The target was a HAD family hydrolase from Coriobacteriia, possibly a single domain of the protein.

Target sequence: MARAFDAIIFDMDGTLVDTERLGFKGWDLAAAELGADVPRELAVSFVGHNEPAVLAMLTDAIGDADLARRVFDLHWQKRRELAETELEAKPSALDALRALKAEGYRLAVASSSGREMIEINLSRAGMLDYFDAITAGTEVENGKPAPDIFLLAAEKLGVEPARAAVIEDSPNGVRAGHAAGMQVYLVPDIIAPTPEIEAMTHEVLSTLADLPAAIARA

Starting binder sequence: SSRDAVIAFLRRMIAKMEEQGGGEDIVEQAILGIRSLAIEDGDEEFLRRVEEVYAEFEEVRAELEARRAQ

A model of the two together, with the target as the first chain:
């Protein structure tokens, strides 16, 4: 084939939708309501981690397990409410999906989130119908940086890992795609990459607007 | 200061990682997230301190990897 890839596998949070910034607003609102201190640095340290890990880090930082639980629960309530009206596609995400779909690539999502949340967020962002497969974090034994989620996504599409590209915003996602034997395109969101992480990527892009051309010249 | 508290928090995460023998992915992304804020803020002294913590993380990660080797 003339093309390098048959499939493009996208991470969701921080790559397709701007959900991490809604999380920051949720922390601010919950902390203010409950009189807790959740500074910006602490909130950033939670990015990309599962709920038990976030709660453990929050508990350690606050030093009061009951307050930490209440802030954590209220944060999720606020985040959910914000997503109903403020969830947005990342810049150029819809245009990139349209262009890649028009070129005949198979498209999938591989997200650490649960399936219901993935489908709701993609539907709210107008993206759900572009994807031929969705793989949720609950479908794999080992989460990112393990390759499991990307390997399963490729399997659902019927595509060999060497024929798939991964689009990610985070170091753990880069490690997962690299470990899967896939070419990784990094579009940083919150976390700037190190030289080690950049060395694991095929290309670092500042915007999804550049992705269709980058995929074509691979 | 709040900067001192952040550094202490990161060092506690590294200490827990060492004690538990795992969790490198969680600790790395936490440190790199805070590093990104330091860069964005242009706070060169805080960035230097966070980079020192990242070096400490790398040493513990290497030690854990060595322990796992046959």
């Amino acid at each position: 084939m003339a093309r390098a890839f048959d499939a493009i596998i996208f991470d969701m949070d921080g790559t397709l939708v701007d959900t991490e910034r809604l999380g920051f607003k949720g922390w601010d609102l919950a902390a203010a309501e409950l009189g807790a201190d959740v500074p910006r640095e602490l909130a950033v340290s939670f990015v990309g981690h599962n709920e038990p890990a976030v709660l453990a880090m929050l508990t350690d930082a606050i030093g009061d397990a009951d307050l930490a639980r209440r802030v954590f629960d209220l944060h999720w309530q606020k985040r959910r409410e914000l997503a109903e009206t403020e969830l947005e596609a990342k810049p150029s995400a819809l245009d990139a999906l349209r262009a890649l779909k028009a070129e005949g690539y198979r498209l999938a999502v591989a997200s650490s989130s649960g399936r219901e949340m993935i489908e709701i967020n993609l539907s709210r962002a107008g993206m759900l119908d572009y994807f031929d497969a969705i793989t949720a974090g609950t479908e794999v034994e080992n989460g990112k940086p393990a390759p499991d989620i990307f390997l399963l996504a490729a399997e659902k599409l019927g595509v060999e890992p060497a024929r798939a590209a991964v689009i990610e915003d985070s170091p753990n996602g880069v490690r997962a795609g690299h470990a899967a034997g896939m070419q990784v395109y990094l579009v940083p969101d919150i976390i700037a990459p190190t030289p080690e992480i950049e060395a694991m990527t095929h290309e670092v892009l500042s915007t999804l607007a550049d992705l269709p051309a980058a995929i074509a010249r691979a | 200061s709040s900067r001192d508290a952040v550094i202490a928090f990161l060092r506690r995460m590294i200490a827990k990682m060492e004690e538990q023998g795992g969790g490198e992915d969680i600790v790395e992304q936490a440190i790199l997230g805070i590093r990104s804020l330091a860069i964005e803020d242009g706070d060169e002294e805080f960035l230097r301190r966070v980079e020192e913590v990242y070096a400490e993380f790398e040493e513990v990660r290497a030690e854990l990897e060595a322990r796992r080797a046959q």

All structures and binding effects described here were predicted by computation, and none was measured.

## Design 1: R3F/G33Q/L37S

R3F/G33Q/L37S was predicted to weaken binding greatly relative to the starting binder. Binder R3 had formed a salt bridge with target E41, G33 had grazed target V44 and I191, and L37 had rested against target R40, E41 and V44. The variant could not be placed reliably on the target. Losing a charge pair, crowding the space over the glycine and shrinking the leucine could each have contributed.

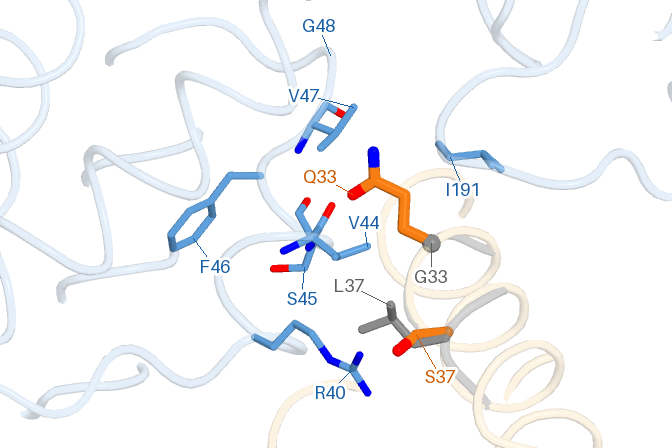
G33Q and L37S near target R40, V44 and I191, with the variant overlaid on the earlier pose, old side chains in gray, new ones in orange and target residues in blue. Only one of the repeated predictions is pictured each time, with dashes for its possible hydrogen bonds; the text follows the consensus of the predictions, so the two can differ.

## Design 2: K16M/Q29R/S36V

K16M/Q29R/S36V gave a large predicted loss. Binder K16 had paired with target D60, Q29 had hydrogen-bonded to target V47 and N172, and S36 to the backbone of target A192. Methionine and valine side chains cannot replace those polar interactions, and arginine may have been too long for the space around target P171 and I191. With the bound arrangement uncertain, these explanations remained inferences.

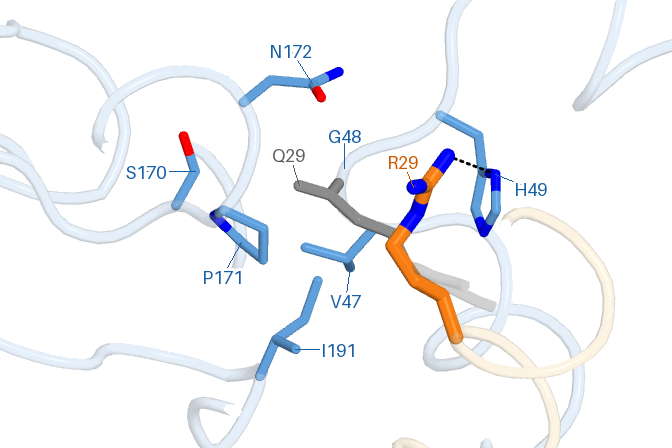
Q29R among target V47, H49, P171, N172 and I191.

## Design 3: E28D/S36D/R61I

Computed binding fell sharply with E28D/S36D/R61I. Binder E28 and R61 had formed salt bridges with target R175 and E196, respectively, although each also lay near a like charge. No dependable complex emerged. Aspartate has less reach than glutamate at position 28, and at position 36 it lacks the serine hydroxyl that could donate a hydrogen bond to the target A192 backbone.

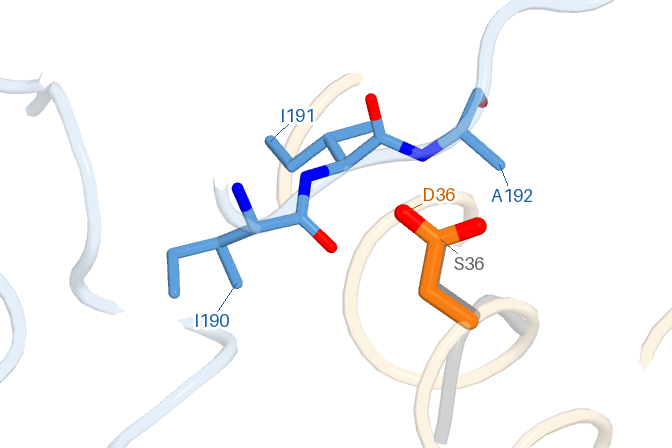
S36D beside target I190, I191 and A192, with the variant overlaid on the earlier pose.

## Design 4: L32F

L32F alone was predicted to weaken binding greatly. The leucine, on binder helix 2, had nestled against target P171, I191 and T194, whereas the phenylalanine variant found no well-defined position. Both residues are hydrophobic, so the problem was probably shape, with a rigid ring fitting poorly where a branched chain had sat. The starting binder remained the working design.

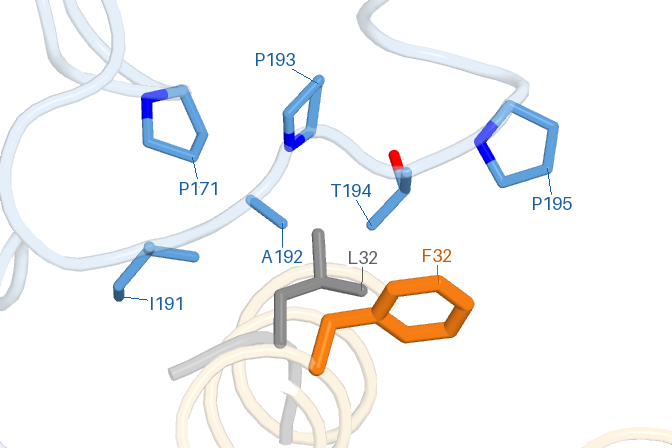
L32F next to target P171, I191 and T194.

## Design 5: K16R/D25F/F46W

K16R/D25F/F46W produced a predicted gain and became the working design. Binder D25 had touched target P145, while F25 lay against both P145 and R175, surfaces that suit an aromatic ring. On binder helix 3, W46 reached target E41, where phenylalanine had made no consistent contact.

R16 did not hold the lysine's salt bridge with target D60 in this model, though it formed one in later models. Binder I26 lost a backbone hydrogen bond to target H49, and binder D41 and E58 no longer sat close to like charges on the target. The gain could not be assigned to one substitution.

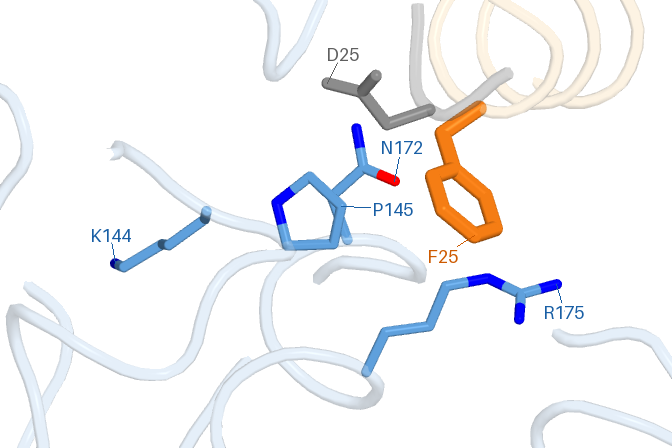
D25F near target P145 and R175.

## Design 6: Q29T/R61F

With Q29T/R61F, computed binding went up, and both substitutions were carried forward. Binder Q29 had hydrogen-bonded to the backbone of target V47, G48 and N172 and touched H49, P171 and I191. The shorter threonine kept only the H49 contact and a hydrogen bond to N172, while binder I26 regained its backbone hydrogen bond to H49.

F61 made no lasting contact, so the arginine's salt bridge with target E196 disappeared along with its proximity to target R175. Relief of that repulsion, or a closer seating of helix 2, may have outweighed the lost interactions.

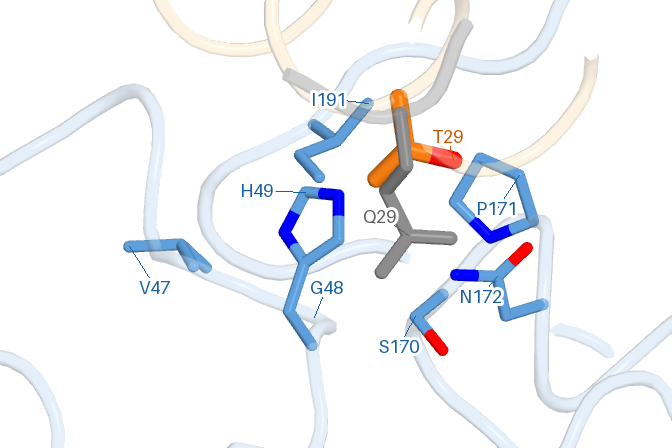
Q29T beside target V47, G48, H49 and N172.

## Design 7: R12H/R16K/F25D

R12H/R16K/F25D brought a large predicted loss against the working design. Binder H12 lost the arginine's salt bridge with target D60, although K16 maintained the one from position 16. D25 still touched target P145 but no longer R175, despite their opposite charges. Binder I26 lost its hydrogen bond to target H49, and binder I34 shifted from target V44 and S45 to E41. The pattern suggested that helix 2 had moved as contacts nearby weakened.

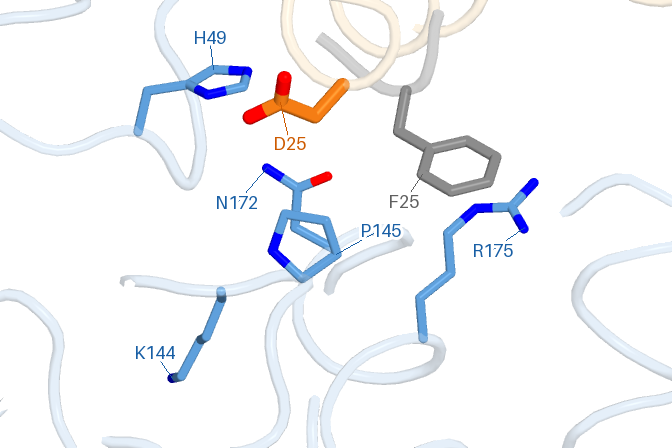
F25D near target H49, P145 and R175.

## Design 8: R12K/F25L/I26F

Computed binding dropped steeply for R12K/F25L/I26F. Binder K12 only brushed target D60, so retaining the positive charge did not retain the salt bridge. L25 left target P145 and scarcely reached R175, suggesting that hydrophobicity alone could not replace the ring. F26 preserved both the contact and the backbone hydrogen bond with target H49, while binder I34 lost touch with target V44.

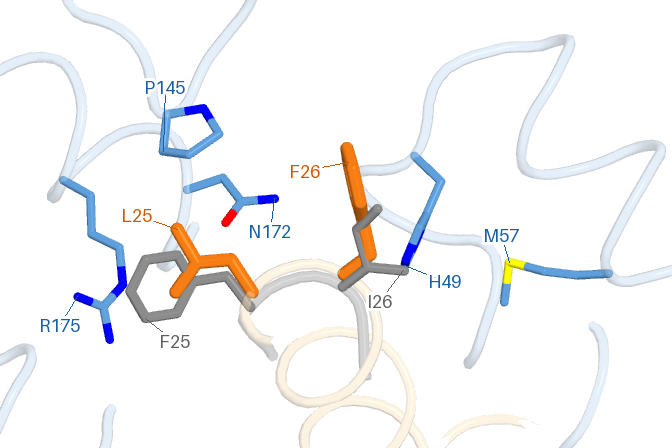
I26F and F25L near target H49, M57, P145 and R175.

## Design 9: A30G

A30G was predicted to weaken binding. The alanine methyl group on binder helix 2 had sat against target S45, whereas glycine made only glancing contact with S45 and H49. Binder I34 picked up a contact with target E41, which did not compensate. Removing the methyl probably left a small gap, and glycine may also have made the helix less stable.

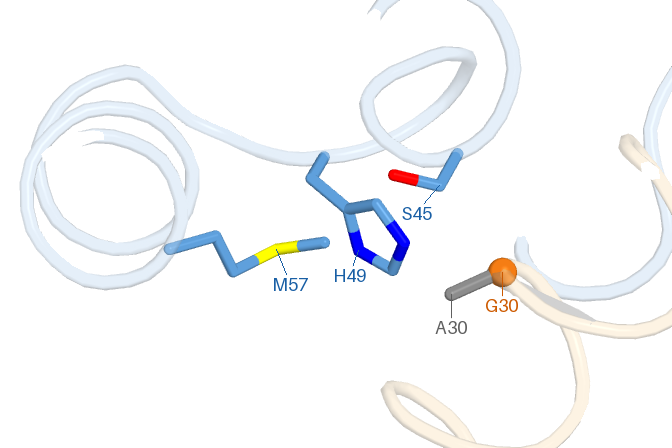
A30G beside target S45, H49 and M57.

## Design 10: F25V/L37I/W46F

F25V/L37I/W46F led to a large predicted loss. Binder V25 kept target P145 but gave up R175. I37 touched the same target residues as leucine (R40, E41 and V44), and F46 still reached target E41. Binder I34 exchanged target V44 for E41, and binder R3 came near the like charge of target R40. As in designs 7 and 8, the loss accompanied removal of the F25 ring, but each time other substitutions were present.

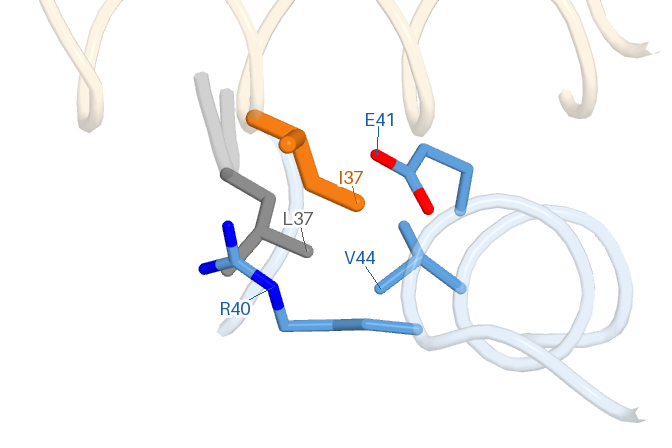
L37I against target R40, E41 and V44.

## Design 11: S2P

S2P was predicted to strengthen binding and joined the working design. Serine, at the start of binder helix 1, had skimmed target P39, and proline made no persistent contact. Elsewhere, binder T29 settled against target N172. The contacts did not clearly explain the gain, though proline is often well suited to the first turn of a helix.

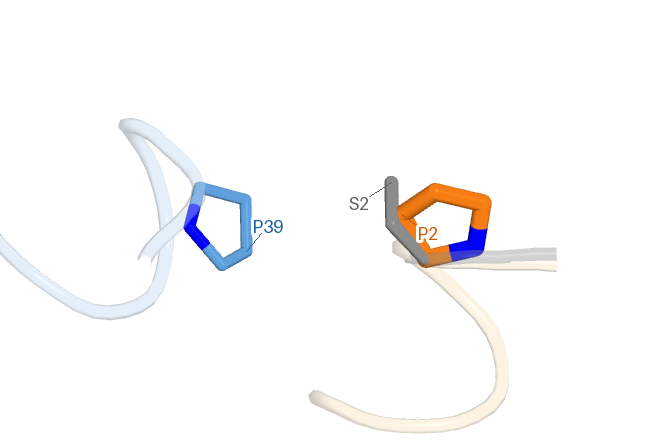
S2P near target P39.

## Design 12: R16A/A30L/L37Q

For R16A/A30L/L37Q, computed binding went far down. The model gave no trustworthy placement for the binder. Alanine could not replace the salt bridge from binder R16 to target D60, and glutamine put a polar group where L37 had met target R40 and V44. Leucine may also have overfilled the space between binder position 30 and target S45.

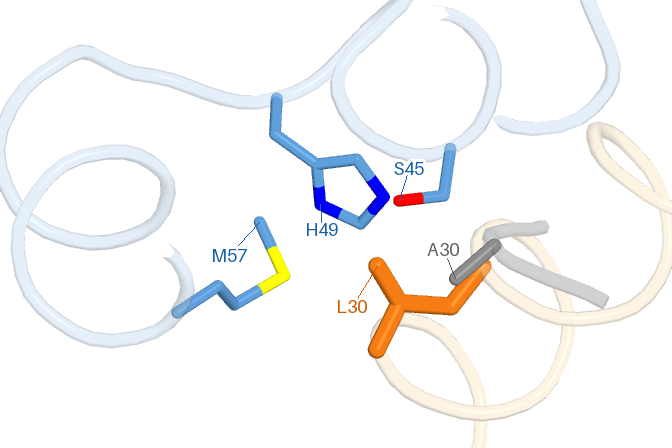
A30L beside target S45, H49 and M57.

## Design 13: R3K/V6A/G33L

R3K/V6A/G33L was predicted to weaken binding severely. Binder R3 and V6 had both engaged target E41, one by charge and the other by close contact, and G33 had lain just within reach of target V44 and I191. The variant's position was unresolved. Leucine may have wedged helix 2 away from the target, although the two changes facing E41 could also have mattered.

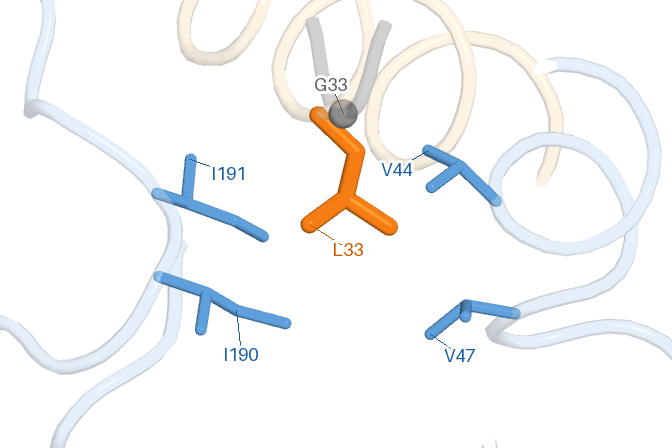
G33L near target V44, V47, I190 and I191.

## Design 14: F61R

Restoring the original arginine with F61R gave a predicted loss. Both side chains on binder helix 3 only grazed target E196, so the starting salt bridge did not return. Binder T29 also lost its snug contact with target N172. This isolated a preference for phenylalanine in this background and suggested that R61F had contributed in design 6, perhaps indirectly.

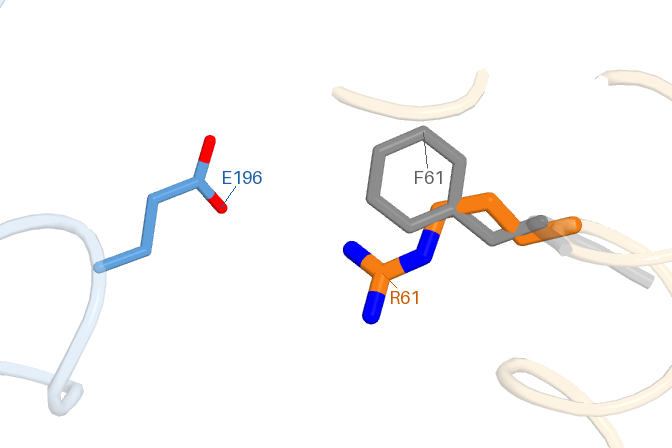
F61R near target E196.

## Design 15: G33E/I34L/L37I

G33E/I34L/L37I caused a large predicted loss. Binder G33, I34 and L37 had all faced target V44, with I34 also touching S45 and L37 touching R40. No reliable binding mode was found. Glutamate added bulk and charge near the nonpolar target V44 and I191, while the other substitutions altered side-chain branching. Every variant that replaced G33 fared this way, consistent with a lack of room, though none changed it alone.

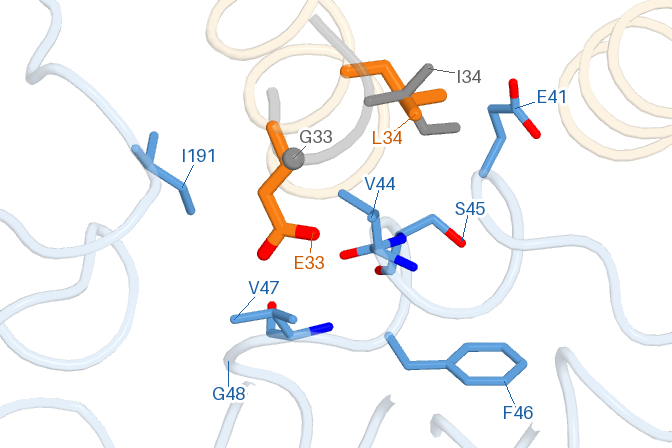
G33E and I34L near target E41, V44, S45 and I191.

## What the predictions favored

The best design was design 11, which carried S2P/K16R/D25F/Q29T/F46W/R61F. It had a confidently modelled interface and was predicted to bind far better than the starting binder.

Final binder sequence: SPRDAVIAFLRRMIARMEEQGGGEFIVETAILGIRSLAIEDGDEEWLRRVEEVYAEFEEVFAELEARRAQ

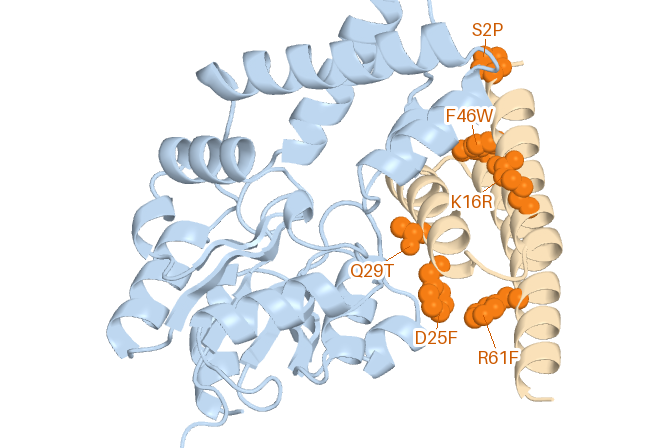
The final complex, with the target in pale blue, the binder in pale orange and side chains that differ from the start as orange spheres.

The predictions favored a closely fitted helix 2. Single substitutions supported alanine over glycine at binder position 30, against target S45, and leucine over phenylalanine at 32, beside target T194. Evidence from combined substitutions pointed to an aromatic ring at 25 for target P145 and R175, glycine at 33, and I34 and L37 against target V44. Polar anchors came from binder T29 to target N172, S36 to the target A192 backbone, E28 to target R175, and the I26 backbone to target H49.

On binder helix 1, the favored design paired R3 with target E41, and R12 and R16 with target D60. Binder V6 and W46 also met E41, while F9 and M13, never varied, covered the nonpolar patch around target M57. Binder P2 and F61 were preferred despite little direct contact.

The changes to avoid were added bulk at binder positions 32 and 33 and glycine at 30. Less certainly, because they were only tried in combination, the predictions also disfavored a larger residue at 30 and replacing R12, F25, S36 or L37.